# Shaping a minibinder against a redoxin

The target is a redoxin from Cytophagales: MRNIYILIFMVSFGFIAKSQSVEKITIDELENLMDQESNKVLIFNFWATWCKPCIKEIPAFEELNEDGMVSVHLVSIDFKNQFEKRVVPFVEDRNLNSRVFFLAEENPNNWMPRISNEWSGAIPATLFIYKEKKYFEEKEFTLDELNEYINKIRN

The starting design is a 65-residue minibinder: ETYEEAKEELLELMEEESPEARELAEEFLDKYPDKVDKGMVRAMISGAKDGGQDELLEVIKDMLQ

A model of the two together, with the target as the first chain:
């Protein structure tokens, strides 16, 4: 009986340590994150489960996020009917260190300009914010390109 | 042809896995700019470009449902 209690206790700690969730957010909530005061470079990367170049660059953003001068937010723009069948399983299959969001909004013509008026809609796309200045790119990044871009922004 | 009639025809071609479905899907995205968000069209086309045509069709099918 004493060994059964130890096993149950060990399983309980395991569940706590493995939690990774996708945060559903609105465009208003995302704008609040964009407007937060920070000495870090704030990064908002827009991706979808069906976007292979988006997925290919995620490891570079994850490595960049280990830098204490950067805060990475991975924002899925998948359709609402893809959240349960695509986004949740995608995130559960990975051990991501960045915060992962699902943008629970309809009508991209209404919310995409609020991210950047330069955004054509193309993904992958990344918004960088440093000391209230915004920089927007519609490209797939390598880690070297990200490091170079961040160094330019910090100047 | 109305948007709803075109949408139902496209969905039927996709269900049948017709080889014509891809080209019709791409034309459909351009035909109804008041019904299909242009920002989302650009996201789908740009994001699926390396995934092949099957991925784009699945995304369009999900958009229409």
């Amino acid at each position: 009986m004493r060994n059964i209690y130890i096993l149950i206790f060990m399983v309980s700690f395991g569940f706590i340590a493995k939690s990774q969730s996708v945060e559903k957010i609105t465009i208003d909530e995302l704008e609040n994150l964009m407007d937060q005061e920070s000495n870090k470079v704030l990064i908002f990367n827009f991706w979808a489960t069906w976007c292979k170049p988006c997925i290919k660059e995620i490891p570079a953003f994850e490595e960049l996020n280990e830098d204490g001068m950067v805060s990475v937010h991975l924002v899925s723009i998948d359709f609402k009917n893809q959240f349960e069948k695509r986004v949740v399983p995608f995130v559960e299959d990975r051990n991501l260190n960045s915060r992962v969001f699902f943008l629970a909004e309809e009508n991209p013509n209404n919310w995409m300009p609020r991210i950047s008026n330069e955004w054509s809609g193309a993904i992958p796309a990344t918004l960088f914010i440093y000391k209230e200045k915004k920089y927007f790119e519609e490209k797939e990044f390598t880690l070297d390109e990200l490091n170079e871009y961040i160094n330019k922004i910090r100047n | 042809e109305t948007y709803e009639e075109a949408k139902e025809e496209l969905l039927e071609l996709m269900e049948e896995e017709s080889p014509e479905a891809r080209e019709l899907a791409e034309e459909f995205l351009d035909k109804y700019p008041d019904k299909v968000d242009k920002g989302m069209v650009r996201a789908m086309i740009s994001g699926a470009k390396d995934g092949g045509q099957d991925e784009l069709l699945e995304v369009i099918k999900d958009m229409l449902q």

The target site consists mostly of loops, with nonpolar surface from Trp50, Phe79, Pro108 and Ile123, accessible backbone from Trp119 to Ile123, and positive charge at Lys85 and Arg86. The binder meets it with helices 3 and 4 and the loop before helix 3. All structures and binding outcomes here are computed predictions, not measurements. Each step mutates the incumbent, meaning the best design so far.

## 1. p.Arg42Tyr/p.Ala48Lys

What p.Arg42Tyr/p.Ala48Lys does to predicted binding is weaken it greatly. In helix 3, binder Arg42 rests against target Ser120 and Gly121, while binder Ala48 grazes target Trp50. The variant has no reliable pose, so its contacts are unknown. Trading a flexible cation for an aromatic ring could be costly, as could the extra bulk at position 48. The starting design stays.

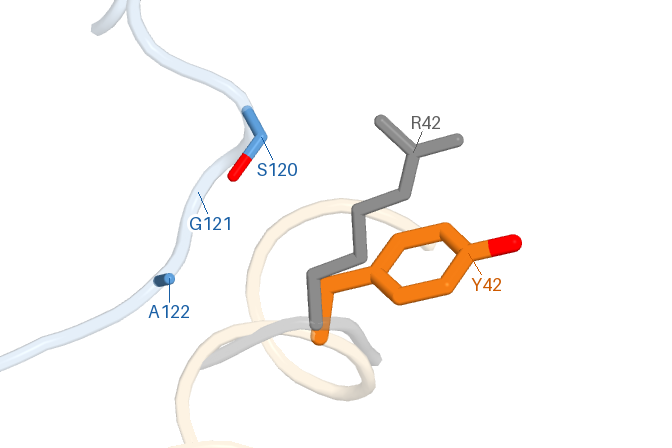
The p.Arg42Tyr mutation, old side chain in gray and new in orange, with target Ser120, Gly121 and Ala122 in blue. Throughout, dashed lines are the polar contacts of just the one model drawn; the text follows the consensus of the predictions, so the two can differ.

## 2. p.Gly47His

The predicted consequence of p.Gly47His is much weaker binding. Binder Gly47, in helix 3, lightly touches target Trp50, Cys51, Lys52, Pro53 and Ile123. Glycine lets a helix approach a surface closely, and an imidazole ring probably does not fit here. The variant cannot be placed with confidence and is dropped.

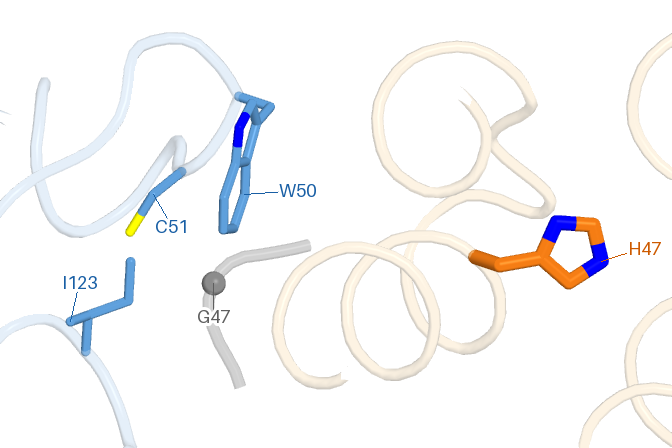
The p.Gly47His variant laid onto the earlier pose, with target Trp50, Cys51 and Ile123.

## 3. p.Asp37Glu/p.Glu55Asp

For the p.Asp37Glu/p.Glu55Asp variant, the computed strength of binding shrinks sharply. Binder loop residue Asp37 sits against target Pro108 and Asn109, hydrogen bonding to the latter's backbone and side chain. Binder Glu55, in helix 4, lies on target Trp50 and forms a salt bridge with target Arg86. Both mutations preserve charge, suggesting that reach matters at one position or both. No trustworthy pose emerges, and neither is kept.

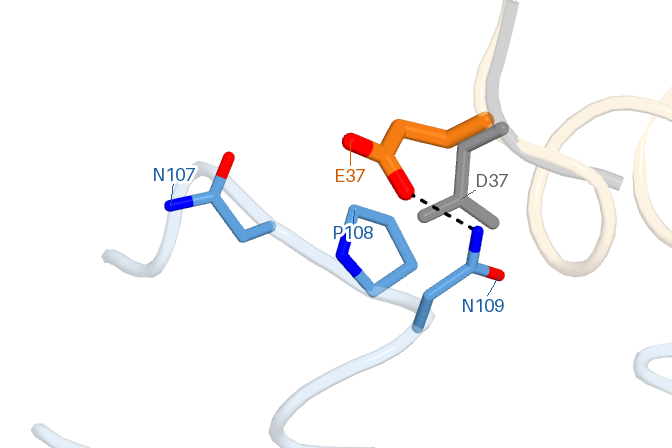
The p.Asp37Glu mutation beside target Asn107, Pro108 and Asn109.

## 4. p.Ala48Ile/p.Val59Phe

The p.Ala48Ile/p.Val59Phe variant loses much of its predicted affinity. Binder Val59, in helix 4, nestles against target Trp50 and Phe79, whereas phenylalanine meets target Trp50, Gln82 and Arg86. Binder Ile48 finds no steady partner.

The whole binder shifts. Its Lys35, Asp62 and Met63 gain contacts with target Phe79, Arg86 and Gln82 respectively, but its Asp37 loses target Pro108 and the hydrogen bonds to target Asn109. Added bulk seems to pry the binder from that anchor, and the pair is discarded.

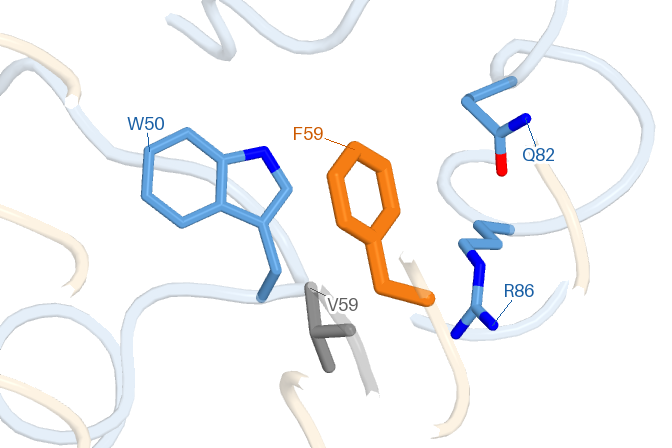
The p.Val59Phe mutation, with the old binder laid onto the new pose, near target Trp50, Gln82 and Arg86.

## 5. p.Glu55Ser/p.Asp62Gly

With p.Glu55Ser/p.Asp62Gly, modelled binding deteriorates severely relative to the incumbent. Binder Asp62, in helix 4, hydrogen bonds with target Asn81 and Gln82 and pairs with target Lys85, while binder Glu55 pairs with target Arg86. The variant has no dependable pose. Removing both acids plausibly leaves the basic patch unpartnered, and glycine may also loosen the helix. The incumbent stands.

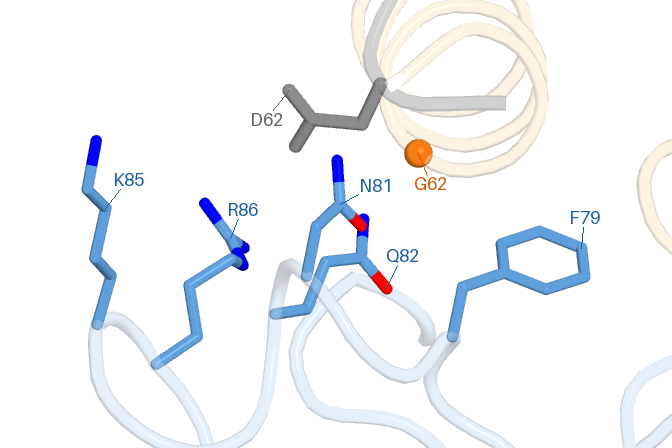
The p.Asp62Gly mutation with target Phe79, Asn81, Gln82, Lys85 and Arg86.

## 6. p.Gly47Arg

What p.Gly47Arg does to expected binding is weaken it drastically. Arginine is more flexible than histidine, yet it too leaves the binder without a credible placement. Together, these results suggest little room where helix 3 passes target Trp50 through Pro53. Glycine stays.

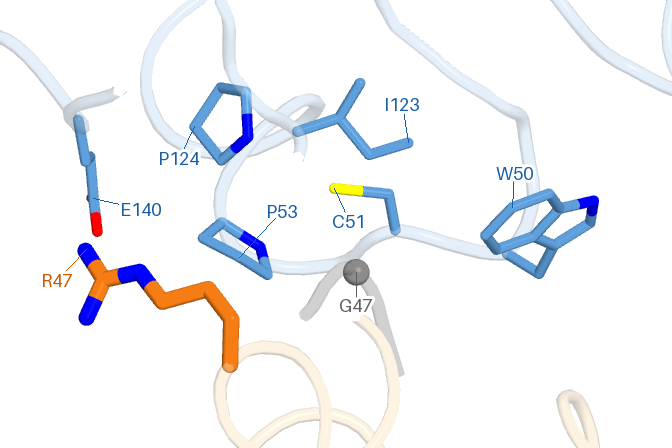
The p.Gly47Arg variant laid onto the earlier pose, with target Trp50, Cys51, Pro53, Ile123, Pro124 and Glu140.

## 7. p.Ala43Met

The computed consequence of p.Ala43Met is far weaker binding. Binder Ala43, in helix 3, touches target Ile123 and makes a backbone-to-backbone hydrogen bond with target Gly121. Such a bond requires the main chains to lie close, and methionine probably holds them apart. The variant's pose is unresolved, and alanine is retained.

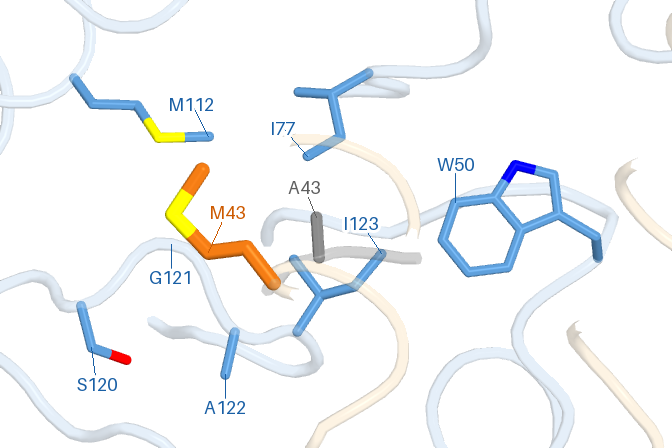
The p.Ala43Met mutation among target Trp50, Ile77, Met112, Gly121 and Ile123.

## 8. p.Met44Leu/p.Ser46Asn

For the p.Met44Leu/p.Ser46Asn variant, predicted binding strength falls steeply. In helix 3, binder Met44 leans on target Phe79, and binder Ser46 touches target Ala122 while hydrogen bonding to the backbone of target Ile123. Branched leucine may fit the ring less well, or asparagine may be too long for that hydrogen bond. No firm pose is found, the effects cannot be separated, and both mutations are dropped.

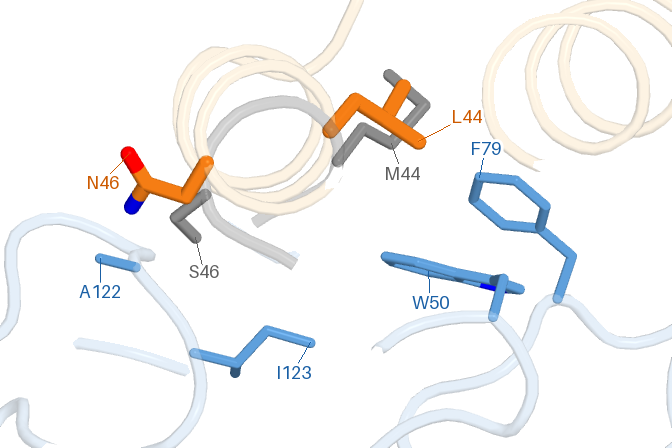
The p.Met44Leu/p.Ser46Asn variant laid onto the earlier pose, with target Trp50, Phe79, Ala122 and Ile123.

## 9. p.Ala43Leu/p.Gly51Ser

The p.Ala43Leu/p.Gly51Ser variant loses a great deal of modelled affinity. Its placement is uncertain, but leucine, like methionine, may crowd the approach of binder position 43 to target Gly121 and Ile123. Binder Gly51 only brushes target Lys52, although replacing a loop glycine can strain a turn. Neither mutation is carried forward.

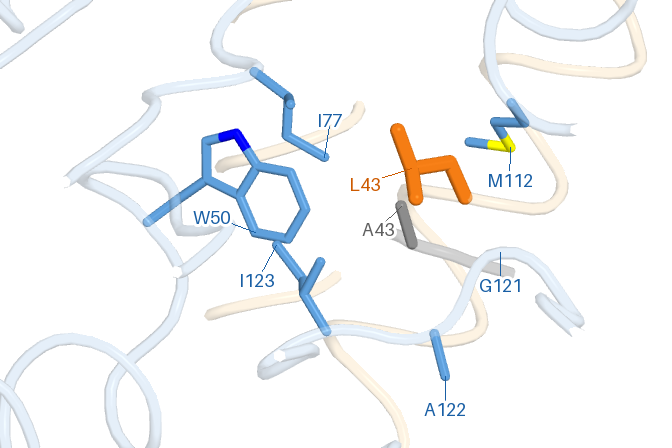
The p.Ala43Leu mutation among target Trp50, Ile77, Met112, Gly121 and Ile123.

## 10. p.Arg42Gln

With p.Arg42Gln, predicted binding deteriorates relative to the incumbent. Glutamine keeps arginine's contacts with target Ser120 and Gly121 and adds target Ala122, while binder Gly39 gains a backbone hydrogen bond to target Asn109. These contacts do not explain the decline, though the lost positive charge might. Arginine stays.

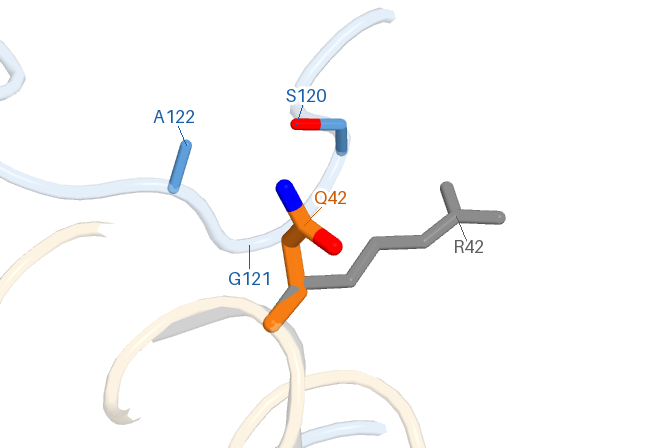
The p.Arg42Gln mutation beside target Ser120, Gly121 and Ala122.

## 11. p.Met40Leu

What p.Met40Leu does to computed binding is weaken it severely. Binder Met40, in helix 3, spans target Phe79 and Pro108. Leucine is also hydrophobic but is shorter and branched, so it may be unable to bridge them. No convincing pose results, and methionine remains.

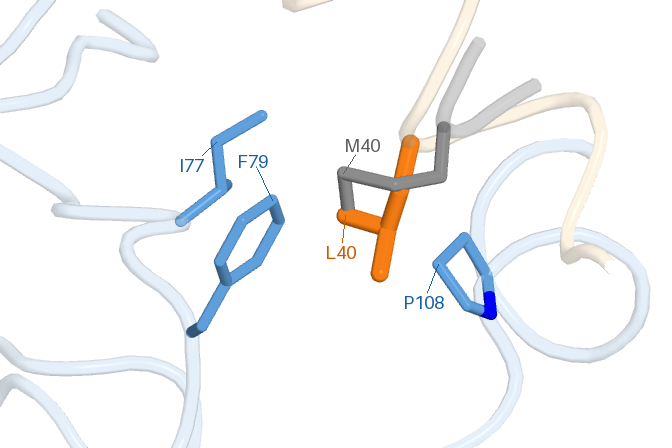
The p.Met40Leu mutation with target Ile77, Phe79 and Pro108.

## 12. p.Gly39Lys/p.Asp62Glu

The predicted consequence of p.Gly39Lys/p.Asp62Glu is strengthened binding. Binder Gly39, in helix 3, only skims the surface. Lysine there lies against target Pro108, Asn109, Met112, Pro113 and Gly121 and hydrogen bonds to the backbone of target Trp119. Its long aliphatic stem and polar tip appear well suited to this patch.

At binder position 62, glutamate keeps the hydrogen bonds with target Asn81 and Gln82, now touches target Phe79 and Arg86, and moves the salt bridge from target Lys85 to Arg86. Either mutation or both may supply the gain, and the pair enters the new incumbent.

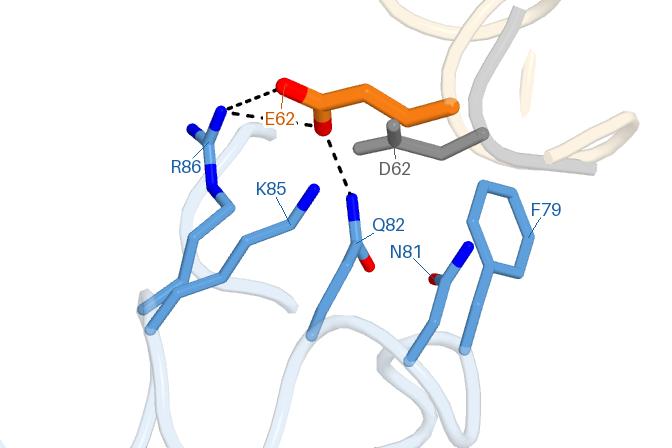
The p.Asp62Glu mutation with target Phe79, Asn81, Gln82, Lys85 and Arg86.

## 13. p.Ser46Pro/p.Gly51Asn

For the p.Ser46Pro/p.Gly51Asn variant, expected binding strength shrinks drastically. Proline lacks serine's hydroxyl, the likely partner for the backbone of target Ile123, and can distort helix 3. Asparagine also adds bulk to the binder loop near target Lys52. Without a reliable pose these explanations remain tentative, and the step 12 incumbent stands.

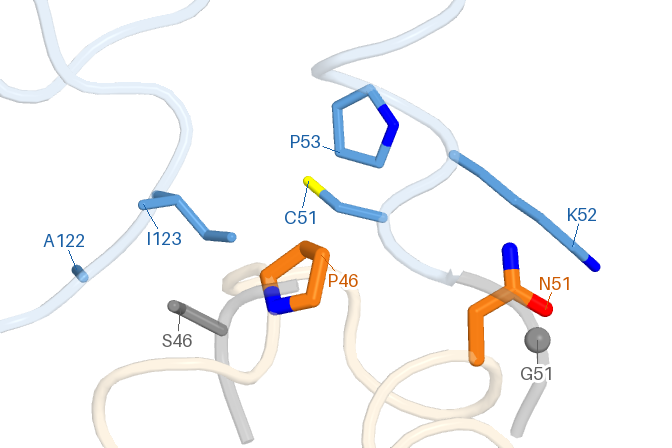
The p.Ser46Pro/p.Gly51Asn mutations with target Cys51, Lys52, Pro53, Ala122 and Ile123.

## 14. p.Met44Phe

The p.Met44Phe variant suffers a large loss of predicted affinity. Binder Met44 adjoins target Phe79, where an aromatic partner could in principle stack. However, the variant cannot be positioned with any certainty, suggesting that a rigid ring does not fit where a flexible chain does. Methionine is retained.

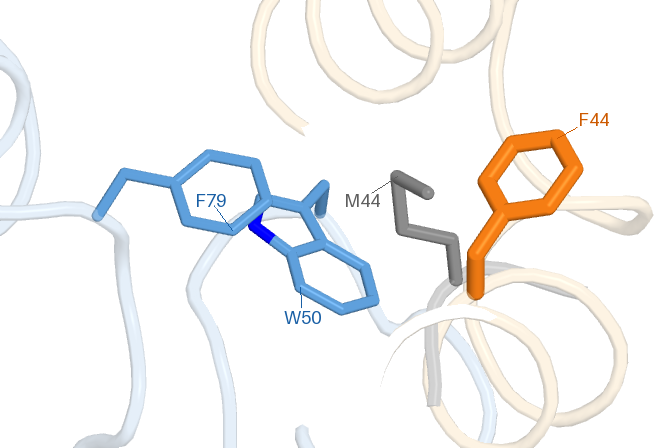
The p.Met44Phe mutation beside target Trp50 and Phe79.

## 15. p.Glu55Lys

With p.Glu55Lys, modelled binding improves greatly relative to the incumbent. In that incumbent, binder Glu55 only grazes target Trp50 and no longer pairs with target Arg86, so reversing its charge sacrifices no salt bridge across the interface. Lysine settles against the tryptophan, whose indole plausibly suits a long, cationic side chain.

Elsewhere, binder Phe28 reaches target Phe79, binder Lys35 forms a salt bridge with target Glu106, and binder Lys39 gains a backbone hydrogen bond to target Asn109. Binder Met44 leaves target Phe79, and binder Glu62 loses its backbone hydrogen bond to target Asn81. The benefit may therefore be spread across the interface. This variant becomes the incumbent.

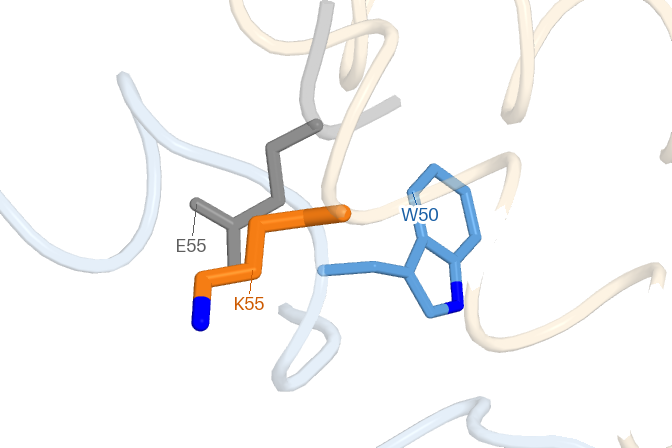
The p.Glu55Lys mutation, with the old binder laid onto the new pose, beside target Trp50.

## 16. p.Arg42Lys

What p.Arg42Lys does to predicted binding is leave it about as is. Lysine keeps arginine's contacts with target Ser120 and Gly121 but gives up target Ala122. Since glutamine touches that alanine and still fares worse in step 10, positive charge seems to matter more than this contact. The incumbent keeps arginine.

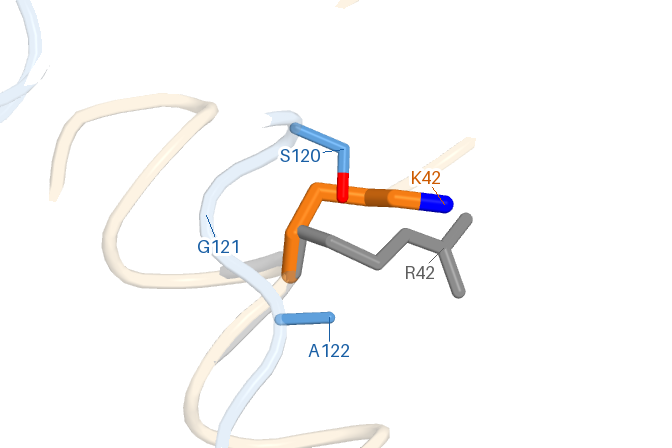
The p.Arg42Lys mutation beside target Ser120, Gly121 and Ala122.

## The resulting design

The best design comes from step 15, carries p.Gly39Lys/p.Glu55Lys/p.Asp62Glu, and has a confidently modelled interface. It is predicted to bind far better than the starting design.

Its sequence is: ETYEEAKEELLELMEEESPEARELAEEFLDKYPDKVDKKMVRAMISGAKDGGQDKLLEVIKEMLQ

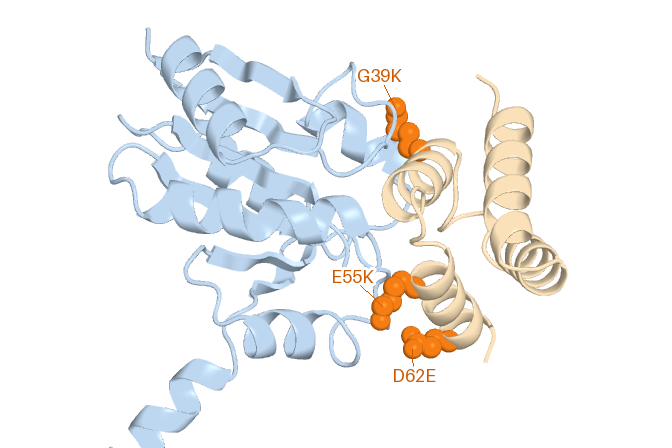
The whole final complex, target in pale blue and binder in pale orange, with side chains that differ from the start as orange spheres.

## What this target wants from a binder

The predictions favor a helix 3 that lies close to the target, with small side chains at the tightest points. Binder Ala43, Ser46 and Gly47 hydrogen bond to the backbone of target Gly121, Ile123 and Lys52 respectively. Nearby, binder Asp37 holds target Asn109.

Around target Trp50 and Phe79, the favored surface is nonpolar, supplied by binder Phe28, Met40, Met44, Leu56, Val59 and Met63. Long cationic side chains suit binder position 42, as arginine or lysine, and position 55, where lysine meets target Trp50. Binder Lys39 and Glu62 are favored as a pair: the lysine covers the patch around target Met112, and the glutamate, together with binder Glu58, answers the charge of target Lys85 and Arg86.

The predictions argue against bulk at binder positions 43 and 47, leucine at 40, glutamine at 42 and phenylalanine at 44. Less directly, since the evidence comes from paired mutations, they discourage replacing binder Asp37 or Ser46, enlarging positions 48, 51 and 59, and stripping the acids from 55 and 62 together.